Antibody Fv variants against the ABM domain of Synechocystis sll1783

The target was the ABM domain of the uncharacterized Synechocystis protein sll1783: IVVAGNIKVKPDKKEEFIALSQTFIEPSRSEPGCISYSFYEDETEDNSFLFFEVWRNRAALDYHFQTPYFHEFVEKSPDLLAKPAEIKI

The starting Fv, with heavy (HC) and light (LC) chains each numbered sequentially, was: VH: EVQLVQSGAEVKKPGSSVKVSCKASGGTFLKSKFSWVRQAPGQGLEWMGAILIFYDYTNYAQKFQGRVTITADESTSTAYMELSSLRSEDTAVYYCARFLFGKKPRYYWGQGTLVTVSS VL: NFMLTQPHSVSESPGKTVTISCTRSSGSFEDDGAQWYQQRPGSAPTTVIYEGSKRPSGVPDRFSGSIDSSSNSASLTISGLKTEDEADYYCQSYDRSAGSFVFGGGTKLTVL

Folding the sequences together gives this model.
């Protein structure tokens, strides 16, 4: 299962968003159900990011959504975004 | 203050559909997972499915797969559950429950919606 | 697919401590978590325990939960019992093979 999350952050919140996102990359990659987990910055559009994630199956993705670091991301990230995240699964 | 207010009781015929609403007030709607749980008269709780609002991601219990649709409307802060092809055994109280993400997550339940399916 | 087995009823006197058990037939409570719900007669359920042992805001600390991985069981313990604790209690766990949640059959707590 592929998850693609396109995110635009508020200009003054870029560093905070990067710091938040970095706290869960390695924990996410360490999950048995994670095939890959990548975080990219768009070099052609300021404050724009892509999460590109590959999960073994739906159960793996469901497990990820119950982790404490995912909960923290859902709690904190909306306040950092310039607009709603665009997420495709 | 978080509140969940569900739509009113309904009486339905077999083979029809019902759509129950769950209007949330308080908290950030995007920071929510909404679950639907039903309870037949004199019976226990039965999980039907859920929607994770941030990801627009739904899960359904296998028993209801193909008959249940769970949706949300962020503009009205409302979650919905639609159950089609109703049978008499679908007579139950239908509850919505909200998990509000946070450092100290909070759980809220709607008041329940009685759906009676009678021939 | 698994079953969650709870005693049908338990009773205890005010001021005492009661423990309600929930045994999972396969898989792991430790891996998949446990939730507990309280339902007073004529009322909607409320969540009293999540993630095995954590309390939502507003739930008194006399409610506690635990998981015993060796017996694959979850327990809800209520100390300092009050008459208002008289309710049905349901355990729940995640079914990772089905992507869904499973409830136990419920336990009626009577406070004598």

Every structure and outcome here came from computation, and none was measured.

Design 1 combined HC K31V + LC G99E. HC Lys31 lay against target Glu75 and Pro78, hydrogen-bonded to the Glu75 backbone and formed a salt bridge with Asp79; LC Gly99 grazed target Asp62. The pair was predicted to diminish binding. The glutamate bonded to the backbone of target Arg58 and Ala59, but valine offered only packing. Losing the lysine's polar contacts may have outweighed that gain.

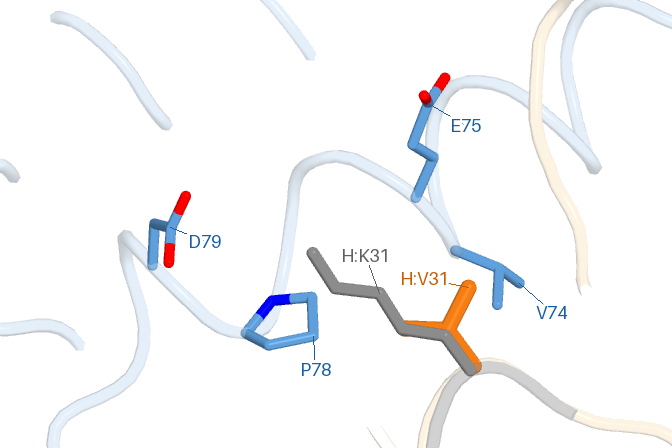
HC K31V near target Val74, Glu75, Pro78 and Asp79, with the old side chain gray, the new one orange and target residues blue. Only one of the repeated predictions is pictured each time, with dashes for its possible hydrogen bonds; the discussion ignores those that don't recur across predictions.

Design 2 made LC Y94F, at a tyrosine hydrogen-bonded to target Asp62. It was predicted to be slightly beneficial and replaced the start as the incumbent. Phenylalanine packed against target Asp62, Tyr63 and Gln66, suggesting that the ring mattered more than the hydroxyl.

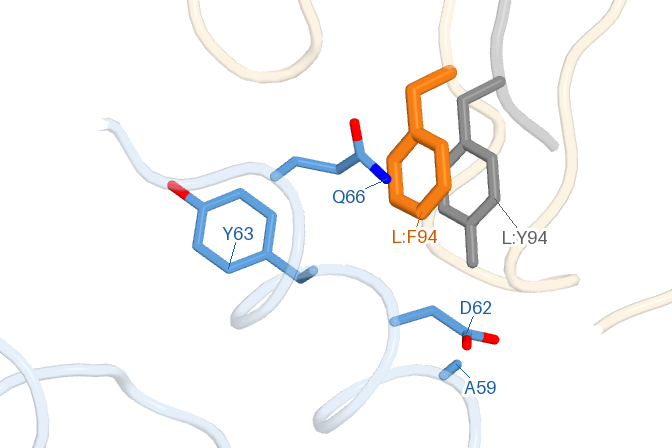
LC Y94F beside target Asp62, Tyr63 and Gln66.

Design 3 introduced HC T58A, where the threonine's backbone bonded to target Arg58. Predicted to boost binding, the mutation was carried forward. Alanine only brushed that arginine, so the contacts did not explain the gain.

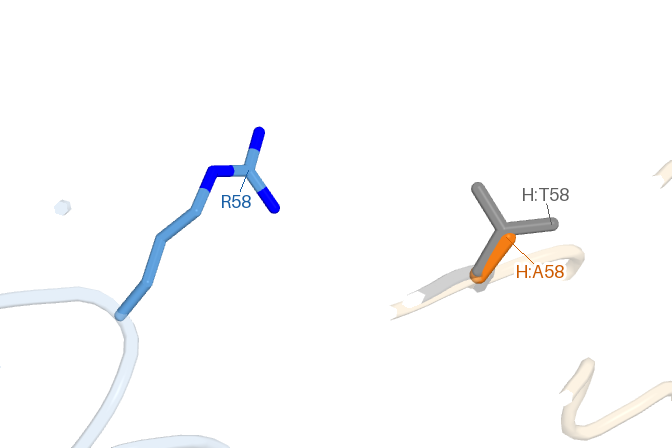
HC T58A beside target Arg58.

In design 4, HC L30I + HC G102T changed a leucine resting on target Pro78 and a glycine just reaching target Glu75. The combination was predicted to be beneficial and became the incumbent. Both replacements made much the same contacts as before. Their beta-branched side chains may have steadied the loops, though neither could be credited alone.

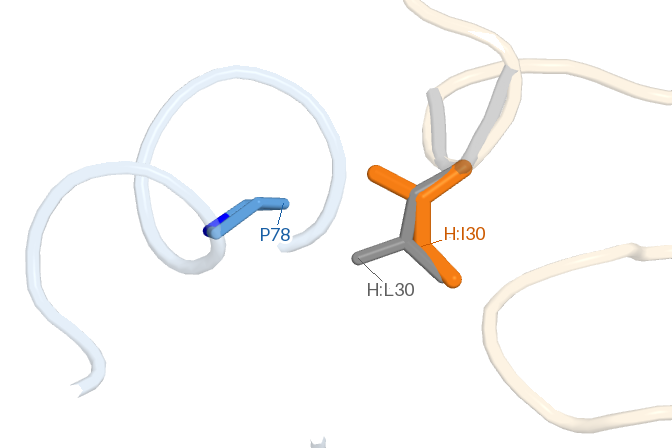
HC L30I beside target Pro78.

Design 5 carried HC P105K + LC A98T. The proline had no persistent target contact, and the alanine skimmed target Ala59 and Asp62. The prediction was neutral, leaving design 4 in place. Hydrogen bonds appeared from the lysine to target His71 and from HC Asn59 to target Asp62, perhaps merely replacing bonds to water.

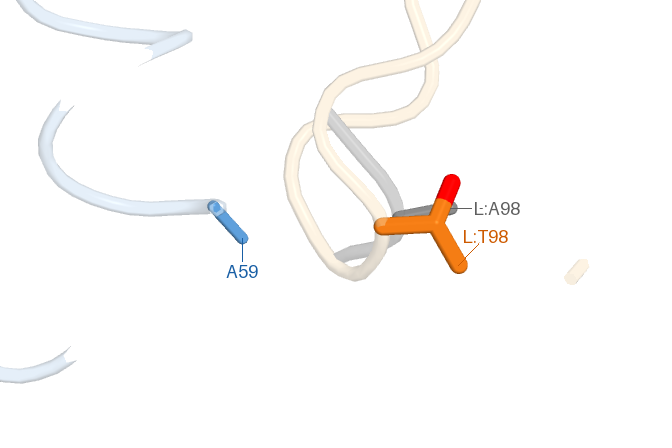
LC A98T near target Ala59.

Design 6 paired LC F94Y + LC S100A. The phenylalanine sat against target Asp62, Tyr63 and Gln66, while the serine had no lasting contact. Predicted binding was essentially unchanged. Tyrosine still packed against target Tyr63 and Gln66 and bonded to the Tyr63 backbone, apparently an even trade; the alanine stayed uninvolved.

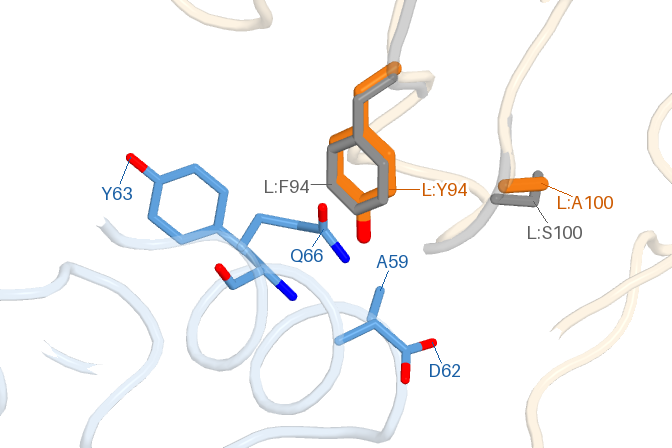
LC F94Y + LC S100A with target Asp62, Tyr63 and Gln66.

Design 7, HC F101Y + LC F101H, altered the HC ring lying on target His71 and Val74 and the LC ring lying on target Gln66. Together they were predicted to be neutral. Tyrosine preserved the HC contacts, whereas histidine scarcely reached target Gln66, hinting that this LC contact contributed little.

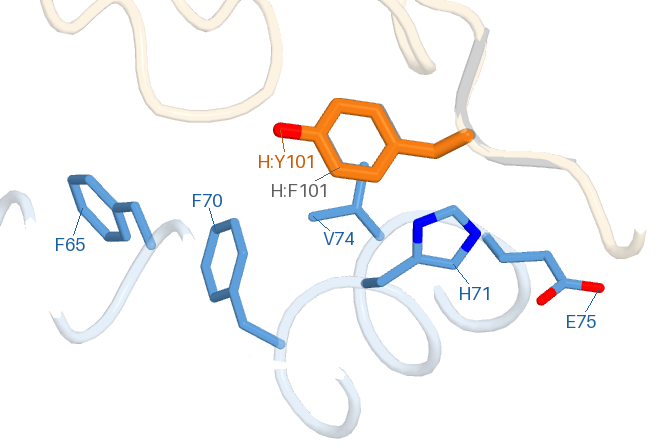
HC F101Y with target Phe70, His71, Val74 and Glu75.

Design 8 tried HC R106G + LC F94Y, changing an arginine without a regular target partner and the ring against target Asp62, Tyr63 and Gln66. It was predicted to be slightly deleterious. Tyrosine kept that packing, but contacts lapsed elsewhere, including HC Tyr57 with target Arg58 and HC Phe99 with target His71. Glycine may have loosened CDR-H3, although its effect was not isolated.

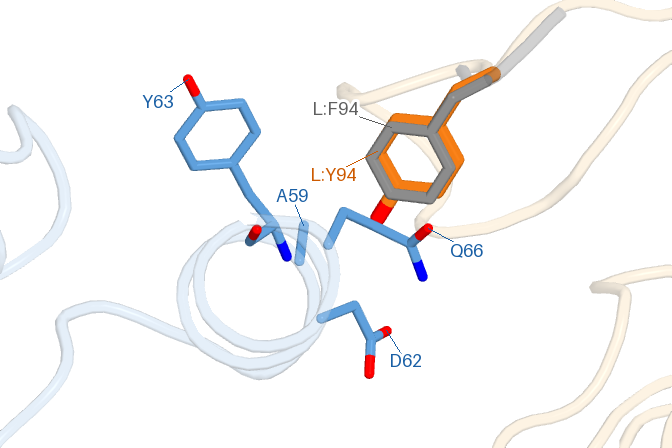
LC F94Y beside target Asp62, Tyr63 and Gln66.

Design 9 made HC Y55W + LC A98D. The tyrosine nestled against target Phe65, Phe70 and Ile87; the alanine lightly touched target Ala59 and Asp62. These mutations were predicted to diminish binding. Tryptophan exchanged target Phe65 for Val3, and HC Lys103 lost its backbone bond to target Glu75. The larger ring may have fitted poorly, or the new aspartate may have been repelled by target Asp62.

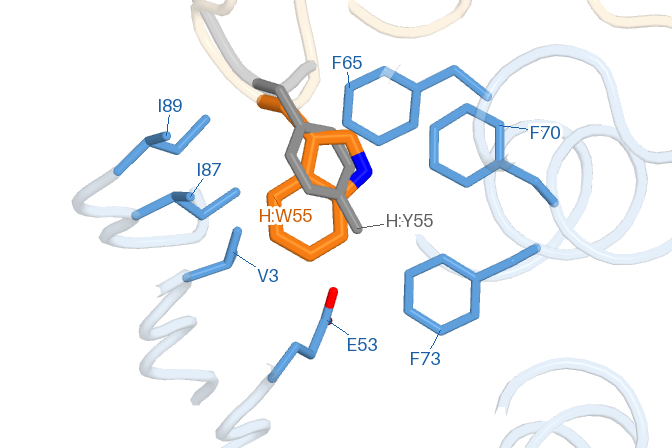
HC Y55W among target Val3, Phe65, Phe70 and Ile87.

Design 10 changed an arginine lying on target Tyr63, through LC R96Y. This single mutation was predicted to be deleterious. Tyrosine kept the same partner, while HC Tyr57 lost its packing against target Arg58. A flexible cation may suit target Tyr63, next to acidic Asp62, better than a second ring does.

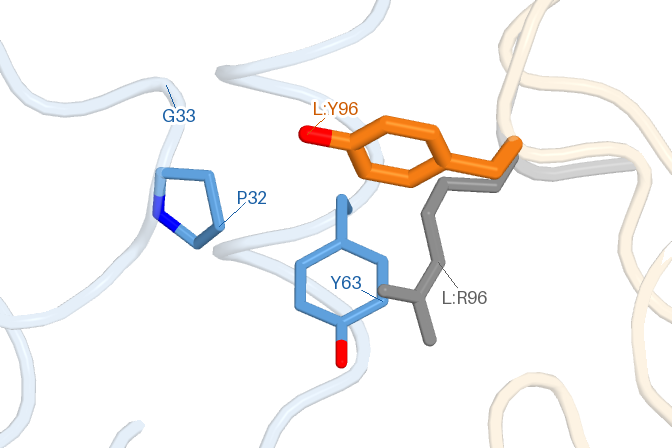
LC R96Y with target Pro32, Gly33 and Tyr63.

Design 11, HC F99Y + LC F94Y, added hydroxyls to the HC ring on target His71 and the LC ring on target Asp62, Tyr63 and Gln66. The predicted effect was neutral. The tyrosines bonded to target His71 and the backbone of Asp62 and Tyr63, probably just repaying the cost of desolvating their hydroxyls.

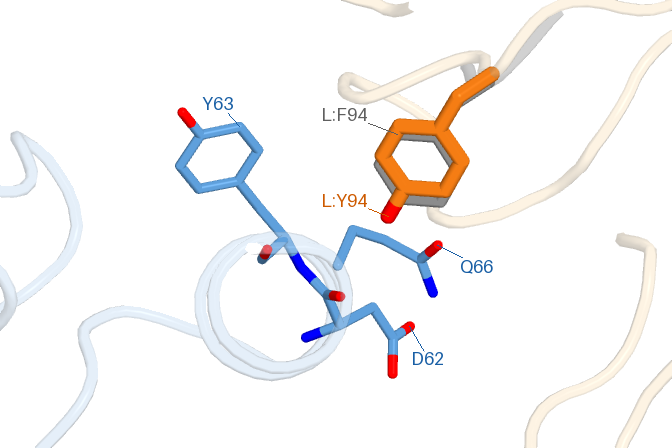
LC F94Y near target Asp62, Tyr63 and Gln66.

Design 12 used HC F101Y + LC F94Y, changing the ring on target His71 and Val74 along with that same LC ring. Binding was predicted to stay level, and design 4 remained the incumbent. Both tyrosines retained most or all of the earlier packing, so either aromatic seemed acceptable.

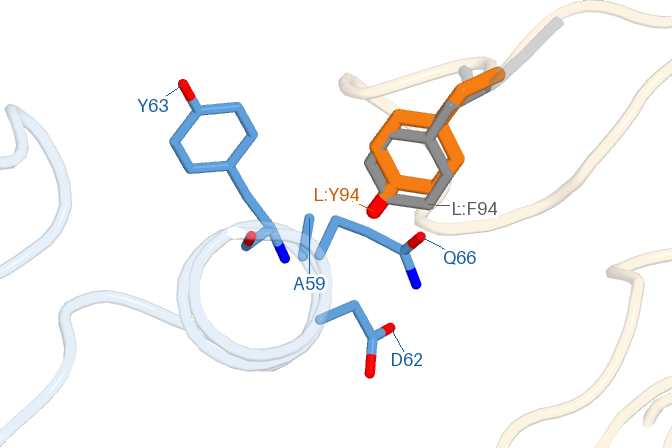
LC F94Y with target Ala59, Asp62, Tyr63 and Gln66.

Design 13 combined HC Y107L + LC A98T. The tyrosine had no consistent target contact, and the alanine grazed target Ala59 and Asp62. The pair was predicted to boost binding and became the incumbent. Neither replacement gained contacts, but HC Asn59 bonded to target Asp62. Design 5 had shared that bond and the threonine without benefit, so leucine may have helped indirectly, unless HC P105K had masked a gain there.

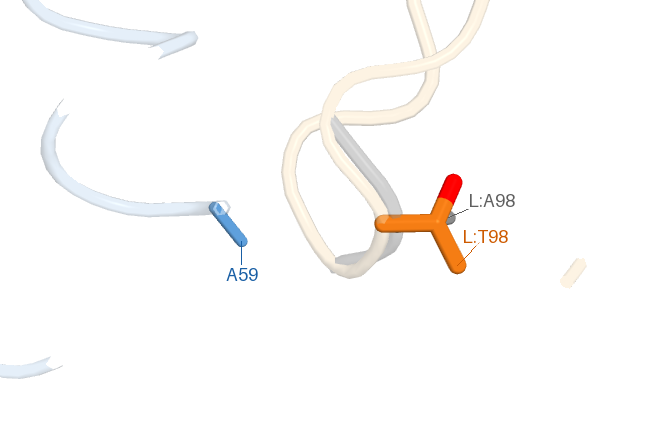
LC A98T beside target Ala59.

Design 14 introduced HC A58D, at the alanine brushing target Arg58. It was predicted to be neutral and was not kept. Aspartate restored the backbone bond to that arginine but formed no salt bridge. Since threonine had made the same bond and fared worse than alanine, the bond evidently did not decide the outcome.

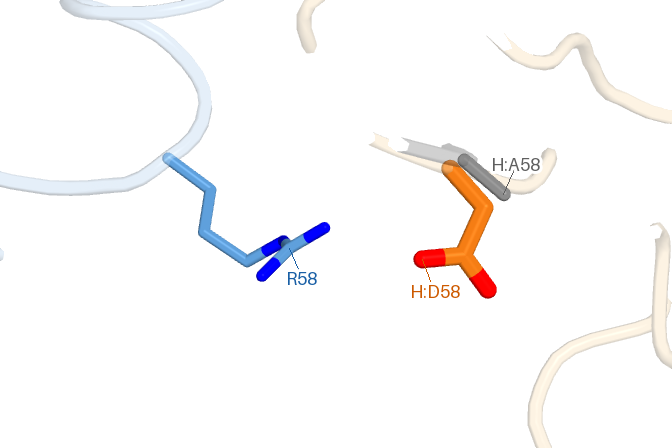
HC A58D beside target Arg58.

Design 15 carried LC F94T + LC G99K, replacing the ring on target Asp62, Tyr63 and Gln66 and a glycine skimming target Ala59 and Asp62. It was predicted to be strongly deleterious. Threonine hardly reached target Gln66, and lysine formed a salt bridge with target Asp62 but approached the positive Arg58. HC Asn59 and HC Lys103 also lost their hydrogen bonds to the target. Lost aromatic packing, crowding and charge repulsion could all have contributed.

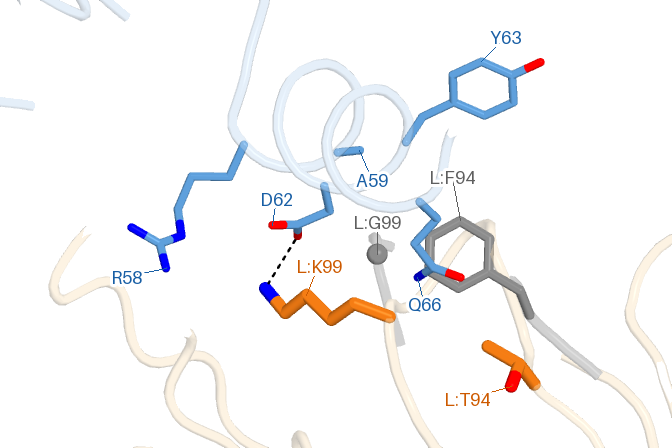
LC F94T + LC G99K with target Arg58, Asp62, Tyr63 and Gln66.

Design 16 made HC F101Y + LC T98S, at the ring on target His71 and Val74 and the threonine just touching target Ala59 and Asp62. A neutral prediction left the incumbent standing. Both replacements kept their predecessors' contacts, as might be expected of conservative mutations.

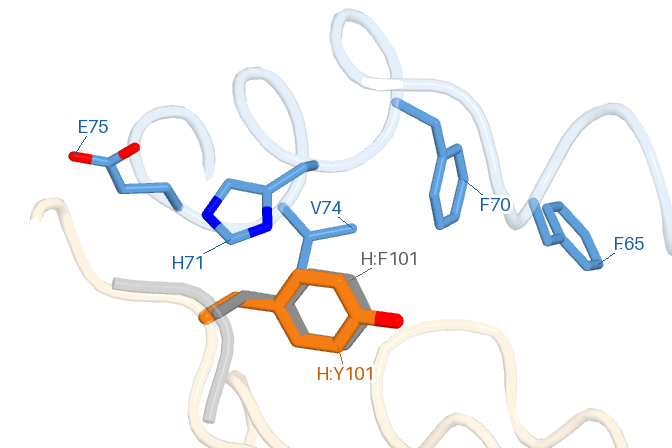
HC F101Y near target Phe70, His71, Val74 and Glu75.

The best overall was design 13, predicted to bind far better than the start, with a confidently modelled interface. It carried HC L30I + HC T58A + HC G102T + HC Y107L + LC Y94F + LC A98T, and its sequence was: VH: EVQLVQSGAEVKKPGSSVKVSCKASGGTFIKSKFSWVRQAPGQGLEWMGAILIFYDYANYAQKFQGRVTITADESTSTAYMELSSLRSEDTAVYYCARFLFTKKPRLYWGQGTLVTVSS VL: NFMLTQPHSVSESPGKTVTISCTRSSGSFEDDGAQWYQQRPGSAPTTVIYEGSKRPSGVPDRFSGSIDSSSNSASLTISGLKTEDEADYYCQSFDRSTGSFVFGGGTKLTVL

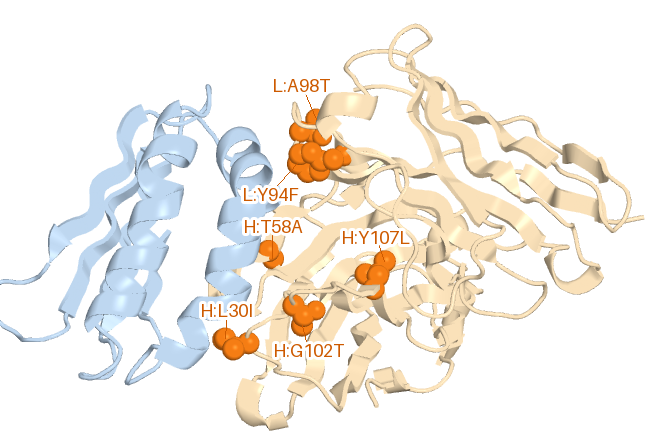
The final complex, with the target pale blue, the Fv pale orange and side chains differing from the start as orange spheres.

Against this target, the predictions favored a hydrophobic CDR-H2, with HC Leu52, Phe54, Tyr55 and Tyr57 covering the target patch around Phe65, Phe70, Phe73, Ile87 and Ile89. Of those binder residues only HC Tyr55 was varied, so the case for the others rested on modelled contacts. Around this core, HC Tyr57 and Asn59 bonded to target Asp62, HC Ile30 rested on target Pro78, HC Lys31 paired with target Asp79, and the HC Lys103 backbone held target Glu75.

The predictions also favored a ring at LC 94, phenylalanine by a small margin, and arginine over tyrosine at LC 96, both against target Tyr63. Phenylalanine or tyrosine served at HC 99 and HC 101 against target His71, and alanine or aspartate was preferable to threonine at HC 58. Extra hydrogen bonds alone brought little. The mutations to avoid, though each was seen only in a pair, were valine at HC 31, tryptophan at HC 55, threonine at LC 94, aspartate at LC 98, a long side chain of either charge in place of LC Gly99 and, more mildly, glycine at HC 106.